Student: A phenylalanine on a strand, flanked by a helix and a proline-bearing loop, marks this site on the target, a DUF3240 domain-containing protein from Pseudomonadota. The binder is a nanobody.

Target sequence: MPDVLLTLIMPDDIAQHVEDLLLSRPDLVPGFTVSAAEGHGSVVPLVEDTELVAGHAPRTVIRTVGPETAKREVLALIKREMPNANVFYWLIPIIEAKHI

Starting nanobody: QVQLQESGGGLEQAGDSLRLSCAASGLTGTVYLQGWFRQAPGKEREFVAYIDDRTGELYYTNSVKGRFTISRDNAKNTVYLQMNSLKPEDTAVYYCARLLLRVTGGTREFYWYWGQGTQVTVSS

Co-folded model of the target and the binder:
């Protein structure tokens, strides 16, 4: 599979650092999108007292499409530079991604 | 269609100066970063200099600090790289690049656009 969608989910307070890592490697990440989300659980655990009372927390979602080898290298970069960060990810194979 | 066109490359002697230009057309969205990368034969593409368009701050890789100056002319949609005190190690294909940010309904989209490259060769 040449292309995958990498989705990253993280607490808002580390999002800028992750974005900066992606911006540092345009060879691996020719583009990405960032959106806000509300997290309700186990994949990025609620840790602050206010989050535990509310039952949810703000989250940042980053999505980027490209070769699987490049996206796995992105994951290795994040693990190396932010080894204890509360970042969850998944990879989804892409049938096709092109500009119209 | 976003298009970036480099010009100004050539053959120079060590110690000489050269100025690269990059004109842009077809841009939609906000320029977030713009600048220059280079790729020497057999090496990975590396960052040279860029402007953070939000703050106006300039960044340079260590090997070019004090010798290269990046600047822009927003009226002409053009970015420049003034390269002084050239060294043979500066030999590479130089690419201009722009990172565009587009915001749609609370989503921020970042995408890099690249020129075709211009060759700079510095002989000793």
């Amino acid at each position: 599979m040449p292309d995958v969608l990498l989705t990253l989910i993280m607490p808002d307070d580390i999002a800028q650092h992750v974005e900066d890592l992606l911006l540092s490697r345009p060879d691996l990440v020719p583009g990405f999108t960032v959106s806000a989300a509300e997290g309700h659980g186990s994949v990025v655990p609620l840790v602050e007292d206010t989050e535990l009372v509310a039952g949810h927390a703000p989250r940042t979602v980053i999505r980027t499409v490209g070769p699987e080898t490049a996206k796995r290298e992105v994951l290795a970069l994040i693990k190396r530079e932010m080894p204890n960060a509360n970042v969850f990810y998944w990879l989804i194979p892409i049938i096709e991604a092109k500009h119209i | 269609q976003v298009q970036l066109q480099e010009s100004g490359g050539g053959l120079e002697q060590a110690g000489d100066s050269l100025r690269l230009s990059c004109a842009a057309s077809g841009l939609t969205g906000t320029v977030y970063l713009q600048g220059w990368f280079r790729q020497a034969p057999g090496k990975e593409r590396e960052f040279v200099a860029y402007i953070d368009d939000r703050t106006g701050e300039l960044y340079y890789t260590n090997s070019v600090k004090g010798r290269f100056t990046i600047s822009r002319d927003n009226a002409k949609n053009t970015v420049y790289l003034q390269m002084n005190s050239l060294k043979p190690e500066d030999t590479a294909v130089y690419y201009c690049a722009r990172l565009l940010l587009r915001v749609t309904g609370g989503t921020r989209e970042f995408y890099w656009y690249w020129g075709q490259g211009t060759q700079v060769t510095v002989s000793s």

How do they meet?

Tutor: The nanobody's CDR3 forms backbone hydrogen bonds with target Pro30, Phe32 and Val34, while framework Phe37 and Trp114 rest on target Pro26. Numbering is sequential along each chain and follows no antibody scheme. All structures and binding outcomes here are predictions, with no measurements behind them.

Student: Round 1 makes R108Q+E109D in the binder. Arg108 forms a salt bridge with target Glu19 and meets target Val34 through packing and a backbone hydrogen bond. Glu109 lies against target Thr33. What happens?

Tutor: Predicted binding is greatly reduced, and no reliable complex emerges. Neutral glutamine cannot form the salt bridge, a plausible cause, though the shorter aspartate may contribute.

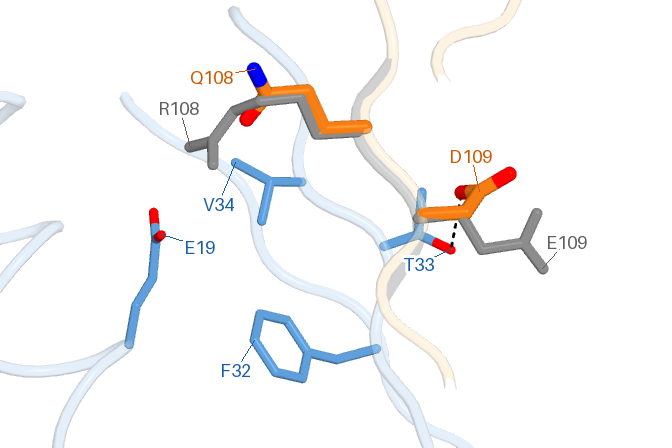
R108Q+E109D beside target Glu19, Phe32, Thr33 and Val34, with old side chains gray, new ones orange and target residues blue. In every panel, a dashed line is a polar contact in that particular model; only those that persist from model to model count as bonds in the text.

Student: Round 2 tries L99I+Y111F on the starting design. Leu99 touches target Leu23, and Tyr111 covers target Pro30 and Gly31.

Tutor: The pair reduces predicted binding and leaves the binder's placement uncertain. Isoleucine branches closer to the backbone and phenylalanine lacks tyrosine's hydroxyl, so either could disturb the fit.

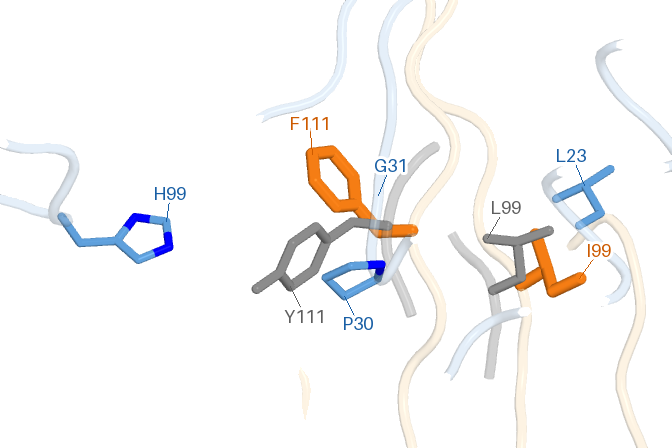
L99I+Y111F with target Leu23, Pro30, Gly31 and His99.

Student: Round 3 is G29A+Y111Q. Gly29 in CDR1 has no lasting target contact, while Tyr111 lies on target Pro30 and Gly31.

Tutor: Predicted binding is improved, making this the running best. Gln111 hydrogen-bonds to the backbone of target Pro30, while Ala29 gains no partner. A flexible amide may suit that loop's backbone better than a ring, though the two mutations are not tested separately.

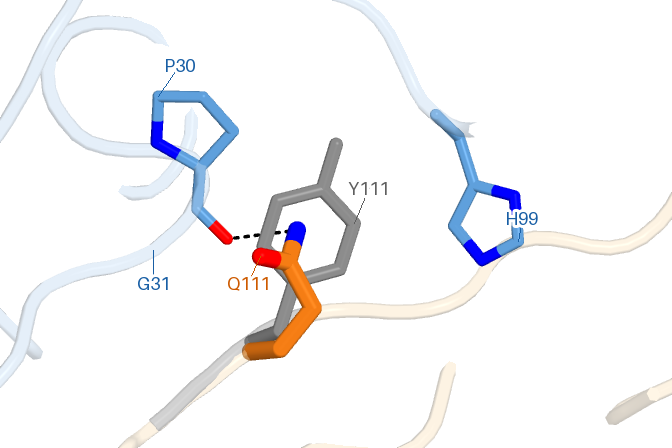
Y111Q near target Pro30, Gly31 and His99.

Student: What about W112V in round 4? Trp112 packs against target Pro26 and Pro30 and shares a backbone hydrogen bond with the latter.

Tutor: It sharply reduces predicted binding, with no trustworthy pose. Aromatic faces stack well on proline rings, and valine is probably too small to span both.

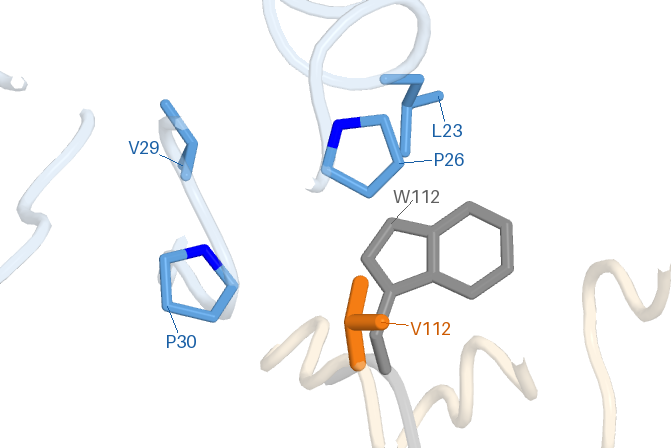
W112V among target Leu23, Pro26, Val29 and Pro30.

Student: Round 5 brings G106R+R108S. Gly106 grazes target Val34, Ser35 and Ala36, and Arg108 holds target Glu19 and Val34.

Tutor: Predicted binding is far below the running best's, and no dependable contacts can be read. An arginine two places earlier apparently cannot stand in for Arg108, or losing glycine's flexibility carries its own cost.

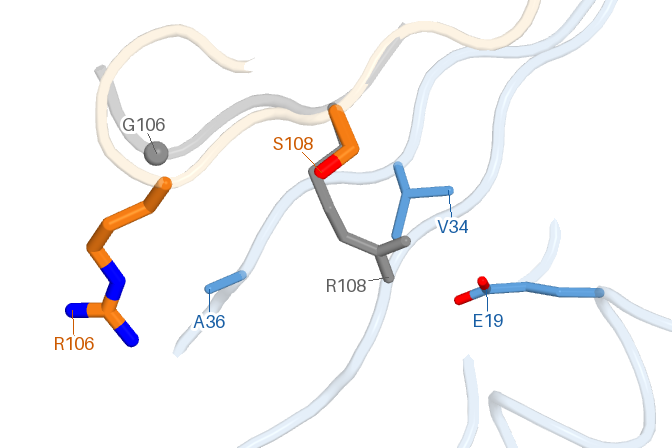
G106R+R108S with target Glu19, Val34 and Ala36.

Student: Round 6 is L99K alone, replacing the leucine that leans on target Leu23.

Tutor: Here predicted binding is greatly reduced, and the binder finds no convincing position. Lysine would bring a charge beside a hydrophobic side chain, where shedding its water is probably costly.

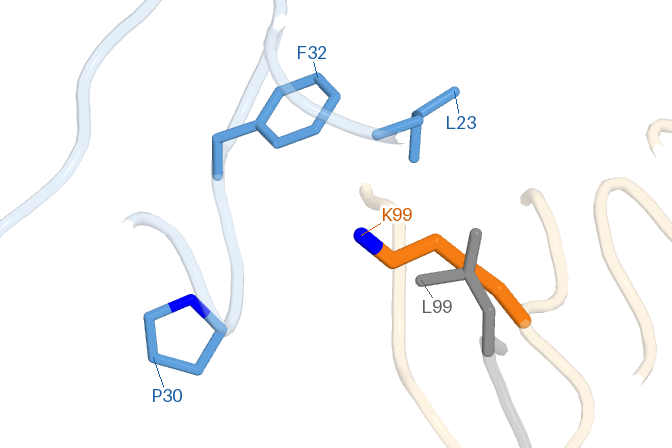
L99K beside target Leu23, Pro30 and Phe32.

Student: Round 7 combines R108M+W112G. Arg108 engages target Glu19 and Val34, and Trp112 spans target Pro26 and Pro30.

Tutor: The result is a large reduction in predicted binding, without a reliable structure. Methionine is long but uncharged, and glycine offers the prolines no side chain. Both losses may matter.

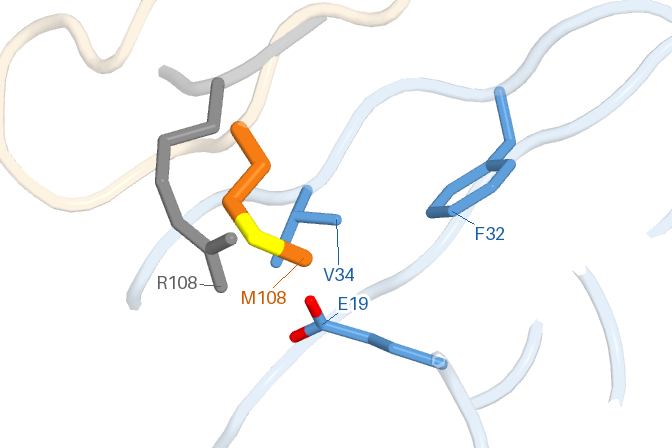
R108M laid onto the earlier design's pose, with target Glu19, Phe32 and Val34.

Student: Round 8 tries L99A, again at the leucine touching target Leu23. How does it fare?

Tutor: It improves predicted binding and joins G29A+Y111Q in the running best. Ala99 only brushes target Leu23, and binder Tyr32 now packs against that leucine. A small nonpolar residue may let the neighboring side chains settle better around it.

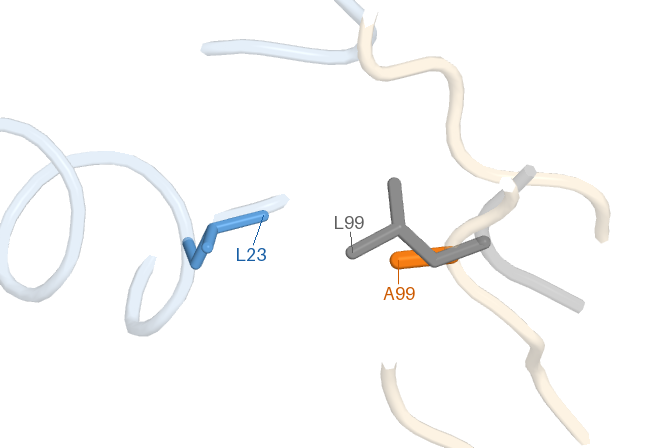
L99A next to target Leu23.

Student: In round 9, R108D replaces the arginine that pairs with target Glu19 and lies along target Val34.

Tutor: Predicted binding is severely reduced, and no credible pose remains. This mutation isolates position 108: aspartate likely trades attraction to Glu19 for repulsion, and offers little length for packing.

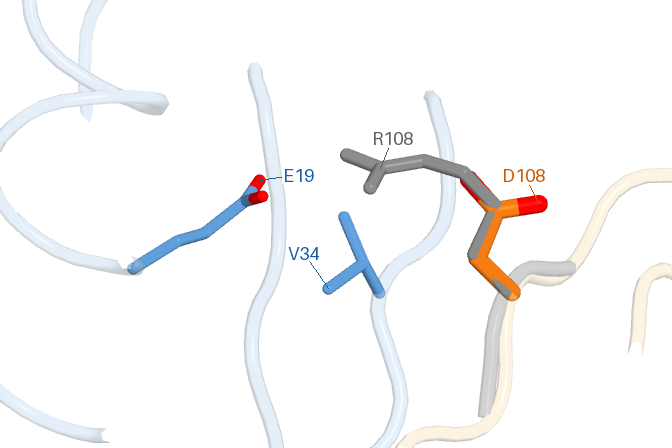
R108D with target Glu19 and Val34.

Student: Round 10 is R54E+R108K. Arg54 in CDR2 forms a salt bridge with target Asp20, as Arg108 does with target Glu19.

Tutor: Together they reduce predicted binding. Lys108 keeps the Glu19 bridge and both interactions with target Val34, whereas Glu54 has no stable partner. Losing the Asp20 bridge is the likelier cause, although lysine may also be an imperfect substitute.

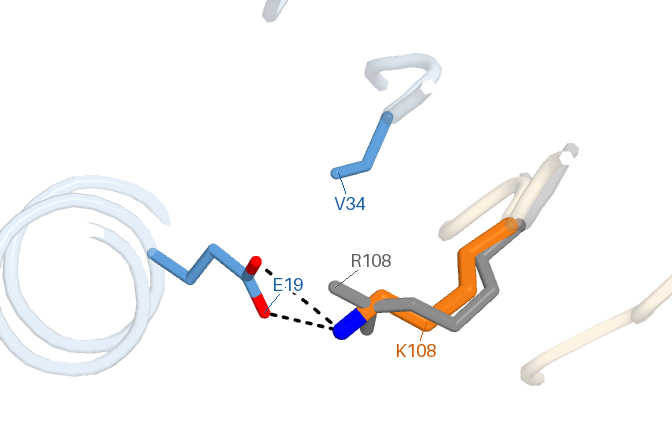
R108K alongside target Glu19 and Val34.

Student: Round 11 makes A99S+T107G. Ala99 lightly touches target Leu23, and Thr107 skims target Thr33, Val34 and Ser35.

Tutor: Predicted binding is greatly reduced, leaving the complex uncertain. Such faint contacts do not explain so large a loss. Serine's hydroxyl may be unwelcome beside Leu23, or glycine may loosen CDR3.

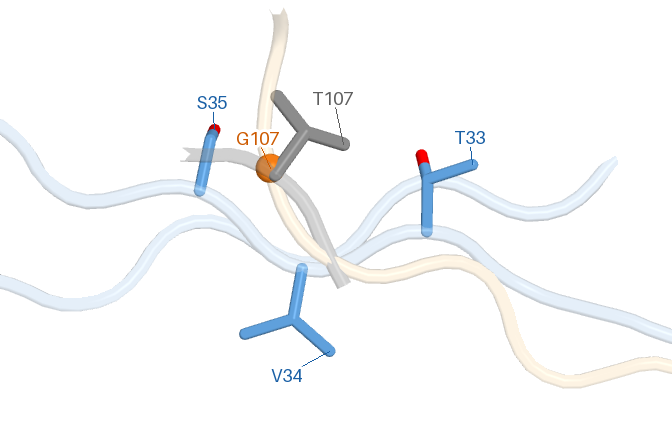
T107G near target Thr33, Val34 and Ser35.

Student: And Y32A+E109N in round 12? Binder Tyr32 rests on target Leu23, and Glu109 on target Thr33.

Tutor: Predicted binding is improved, and both mutations enter the running best. Ala32 gives up the contact, but Asn109 hydrogen-bonds to target Thr33 and the backbone of target Phe32. Binder Thr107 also settles against Thr33. The short amide plausibly suits the strand's polar groups, though its share of the gain is not isolated.

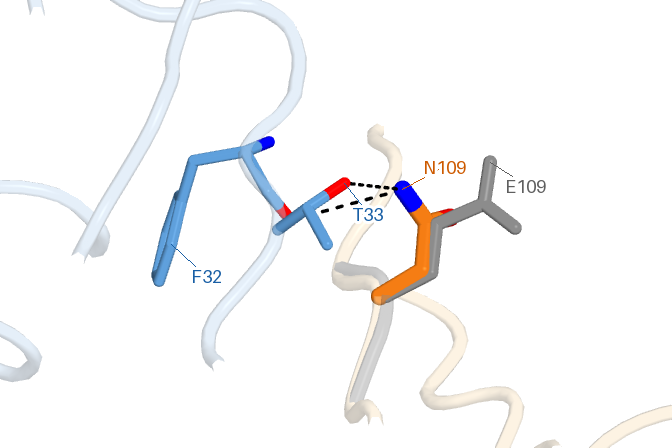
E109N with target Phe32 and Thr33.

Student: Round 13 tests E57K+L58I, at two CDR2 residues without persistent target contacts.

Tutor: Predicted binding is essentially unchanged, so the running best stays. Neither new residue engages the target, which may be why even a charge reversal is tolerated. Binder Thr107 loses its packing against target Thr33 at no evident cost.

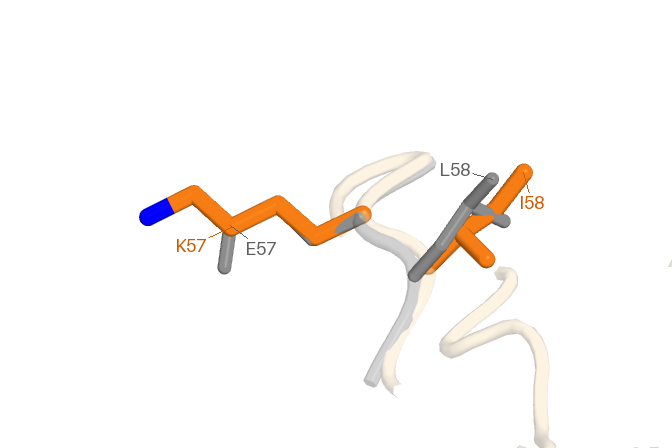
E57K+L58I, with no target residue close enough to draw.

Student: Round 14 pairs E57K+V103T. Like Glu57, Val103 in CDR3 has no regular partner on the target.

Tutor: This leaves predicted binding about the same, and neither mutation is kept. Lys57 and Thr103 make no steady contacts, and Thr107's packing again lapses. Even within CDR3, a side chain off the interface seems to matter little.

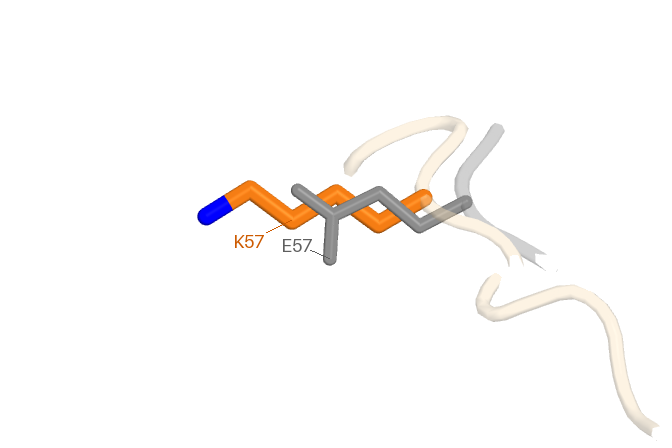
E57K, with no target residue within drawing range.

Student: Round 15 takes L58I+V103T, where neither original residue holds on to the target.

Tutor: There is no appreciable change in predicted binding, and the running best stands. Both replacements stay unengaged, and Thr107 again loses its packing. The three pairings suggest that these positions tolerate the mutations without benefiting.

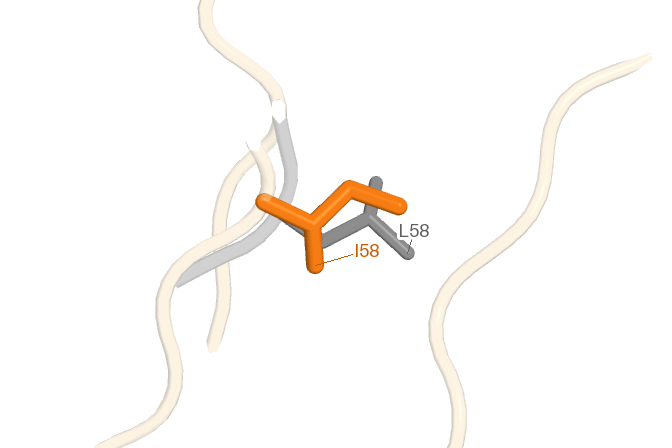
L58I, with no target residue near enough to show.

Student: Round 16 is G106S+W112Y. Gly106 just reaches target Val34, while Trp112 covers target Pro26 and Pro30 and bonds to the Pro30 backbone.

Tutor: Predicted binding is reduced. Tyr112 retains those interactions and adds a hydrogen bond to the backbone of target Leu23. Ser106 grazes target Val34, Ser35 and Ala36, and Thr107's packing is lost. The contacts do not clearly explain the decline; tryptophan's broader ring or glycine's freedom may be worth more than the added bond.

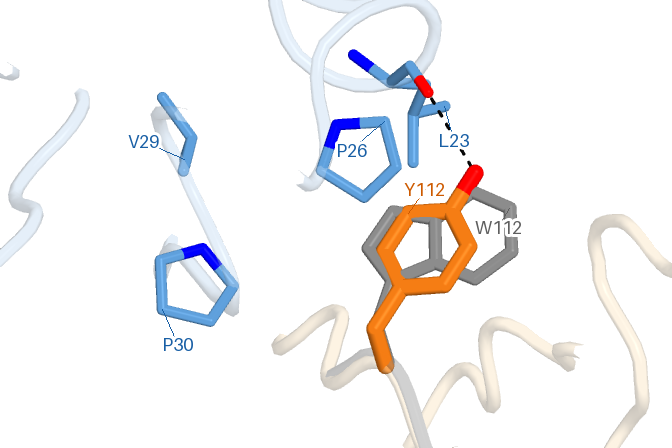
W112Y among target Leu23, Pro26, Val29 and Pro30.

Student: Round 17 introduces L33I+F110L. Binder Leu33 touches target Leu23. Phe110 nestles against target Leu23, Phe32 and Val34, with a backbone hydrogen bond to Phe32.

Tutor: These mutations reduce predicted binding. Ile33 still meets Leu23, and Leu110 keeps everything but the Val34 contact, while Thr107's packing drops away. Leucine probably fills this hydrophobic patch less fully, though L33I could contribute.

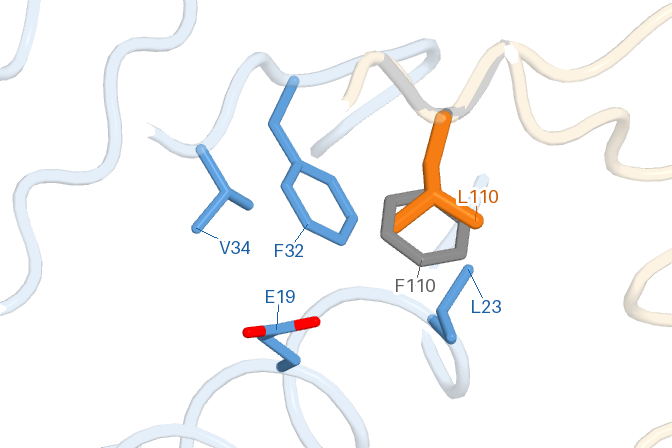
F110L with target Glu19, Leu23, Phe32 and Val34.

Student: Round 18 makes F110I alone, at the same ring that contacts target Leu23, Phe32 and Val34.

Tutor: Predicted binding is reduced relative to the running best. Ile110 preserves the backbone bond and packing with Phe32 but loses Leu23 and Val34, and Thr107 slips off target Thr33. The ring's breadth seems needed to reach helix and strand together.

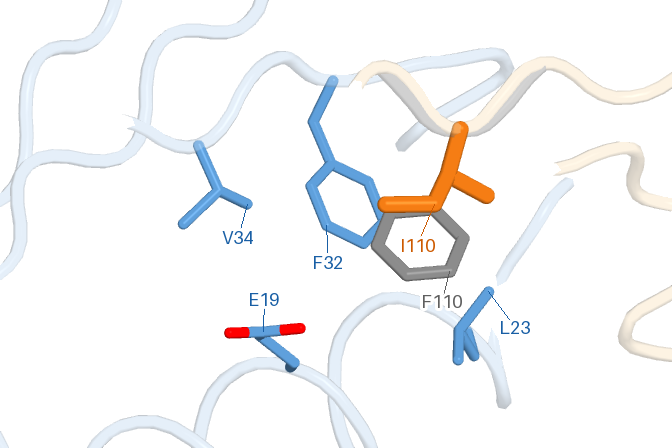
F110I beside target Glu19, Leu23, Phe32 and Val34.

Student: Which design is best overall?

Tutor: The one from round 12, carrying G29A+Y32A+L99A+E109N+Y111Q. Its predicted binding is greatly improved over the start, and its interface is modelled with confidence.

Final sequence: QVQLQESGGGLEQAGDSLRLSCAASGLTATVALQGWFRQAPGKEREFVAYIDDRTGELYYTNSVKGRFTISRDNAKNTVYLQMNSLKPEDTAVYYCARALLRVTGGTRNFQWYWGQGTQVTVSS

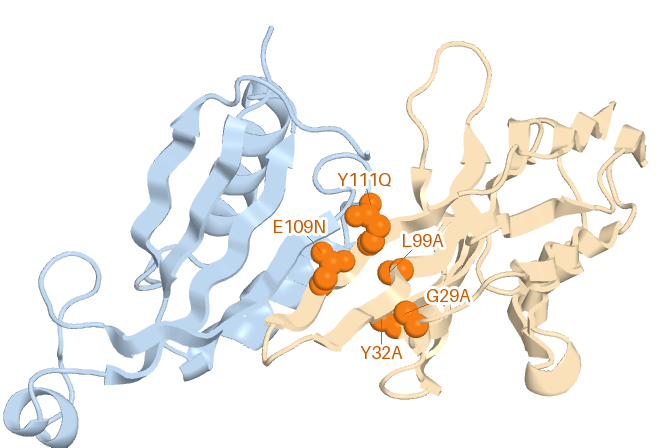
The whole final complex, with the target pale blue, the binder pale orange and side chains that differ from the start as orange spheres.

Student: So what does this target want from a binder?

Tutor: The predictions favor a CDR3 whose backbone pairs with target Val34, Phe32 and Pro30 through positions 108, 110 and 112. There they favor arginine at 108 for target Glu19, phenylalanine at 110 for the hydrophobic patch, and tryptophan at 112 across the prolines. Between these, the best design has the amides Asn109 and Gln111 bonding to the target's backbone, though each arrives with a second mutation.

Around that core, binder Arg54 pairs with target Asp20, Phe37 and Trp114 cover target Pro26, and Leu33 meets target Leu23, beside which small, nonpolar alanine is preferred at 99. The predictions argue against removing or reversing the positive charges facing the target's acidic helix residues, shrinking the aromatics at 110 and 112, or placing lysine at 99. Less certainly, they also disfavor serine at 99 and glycine at 107.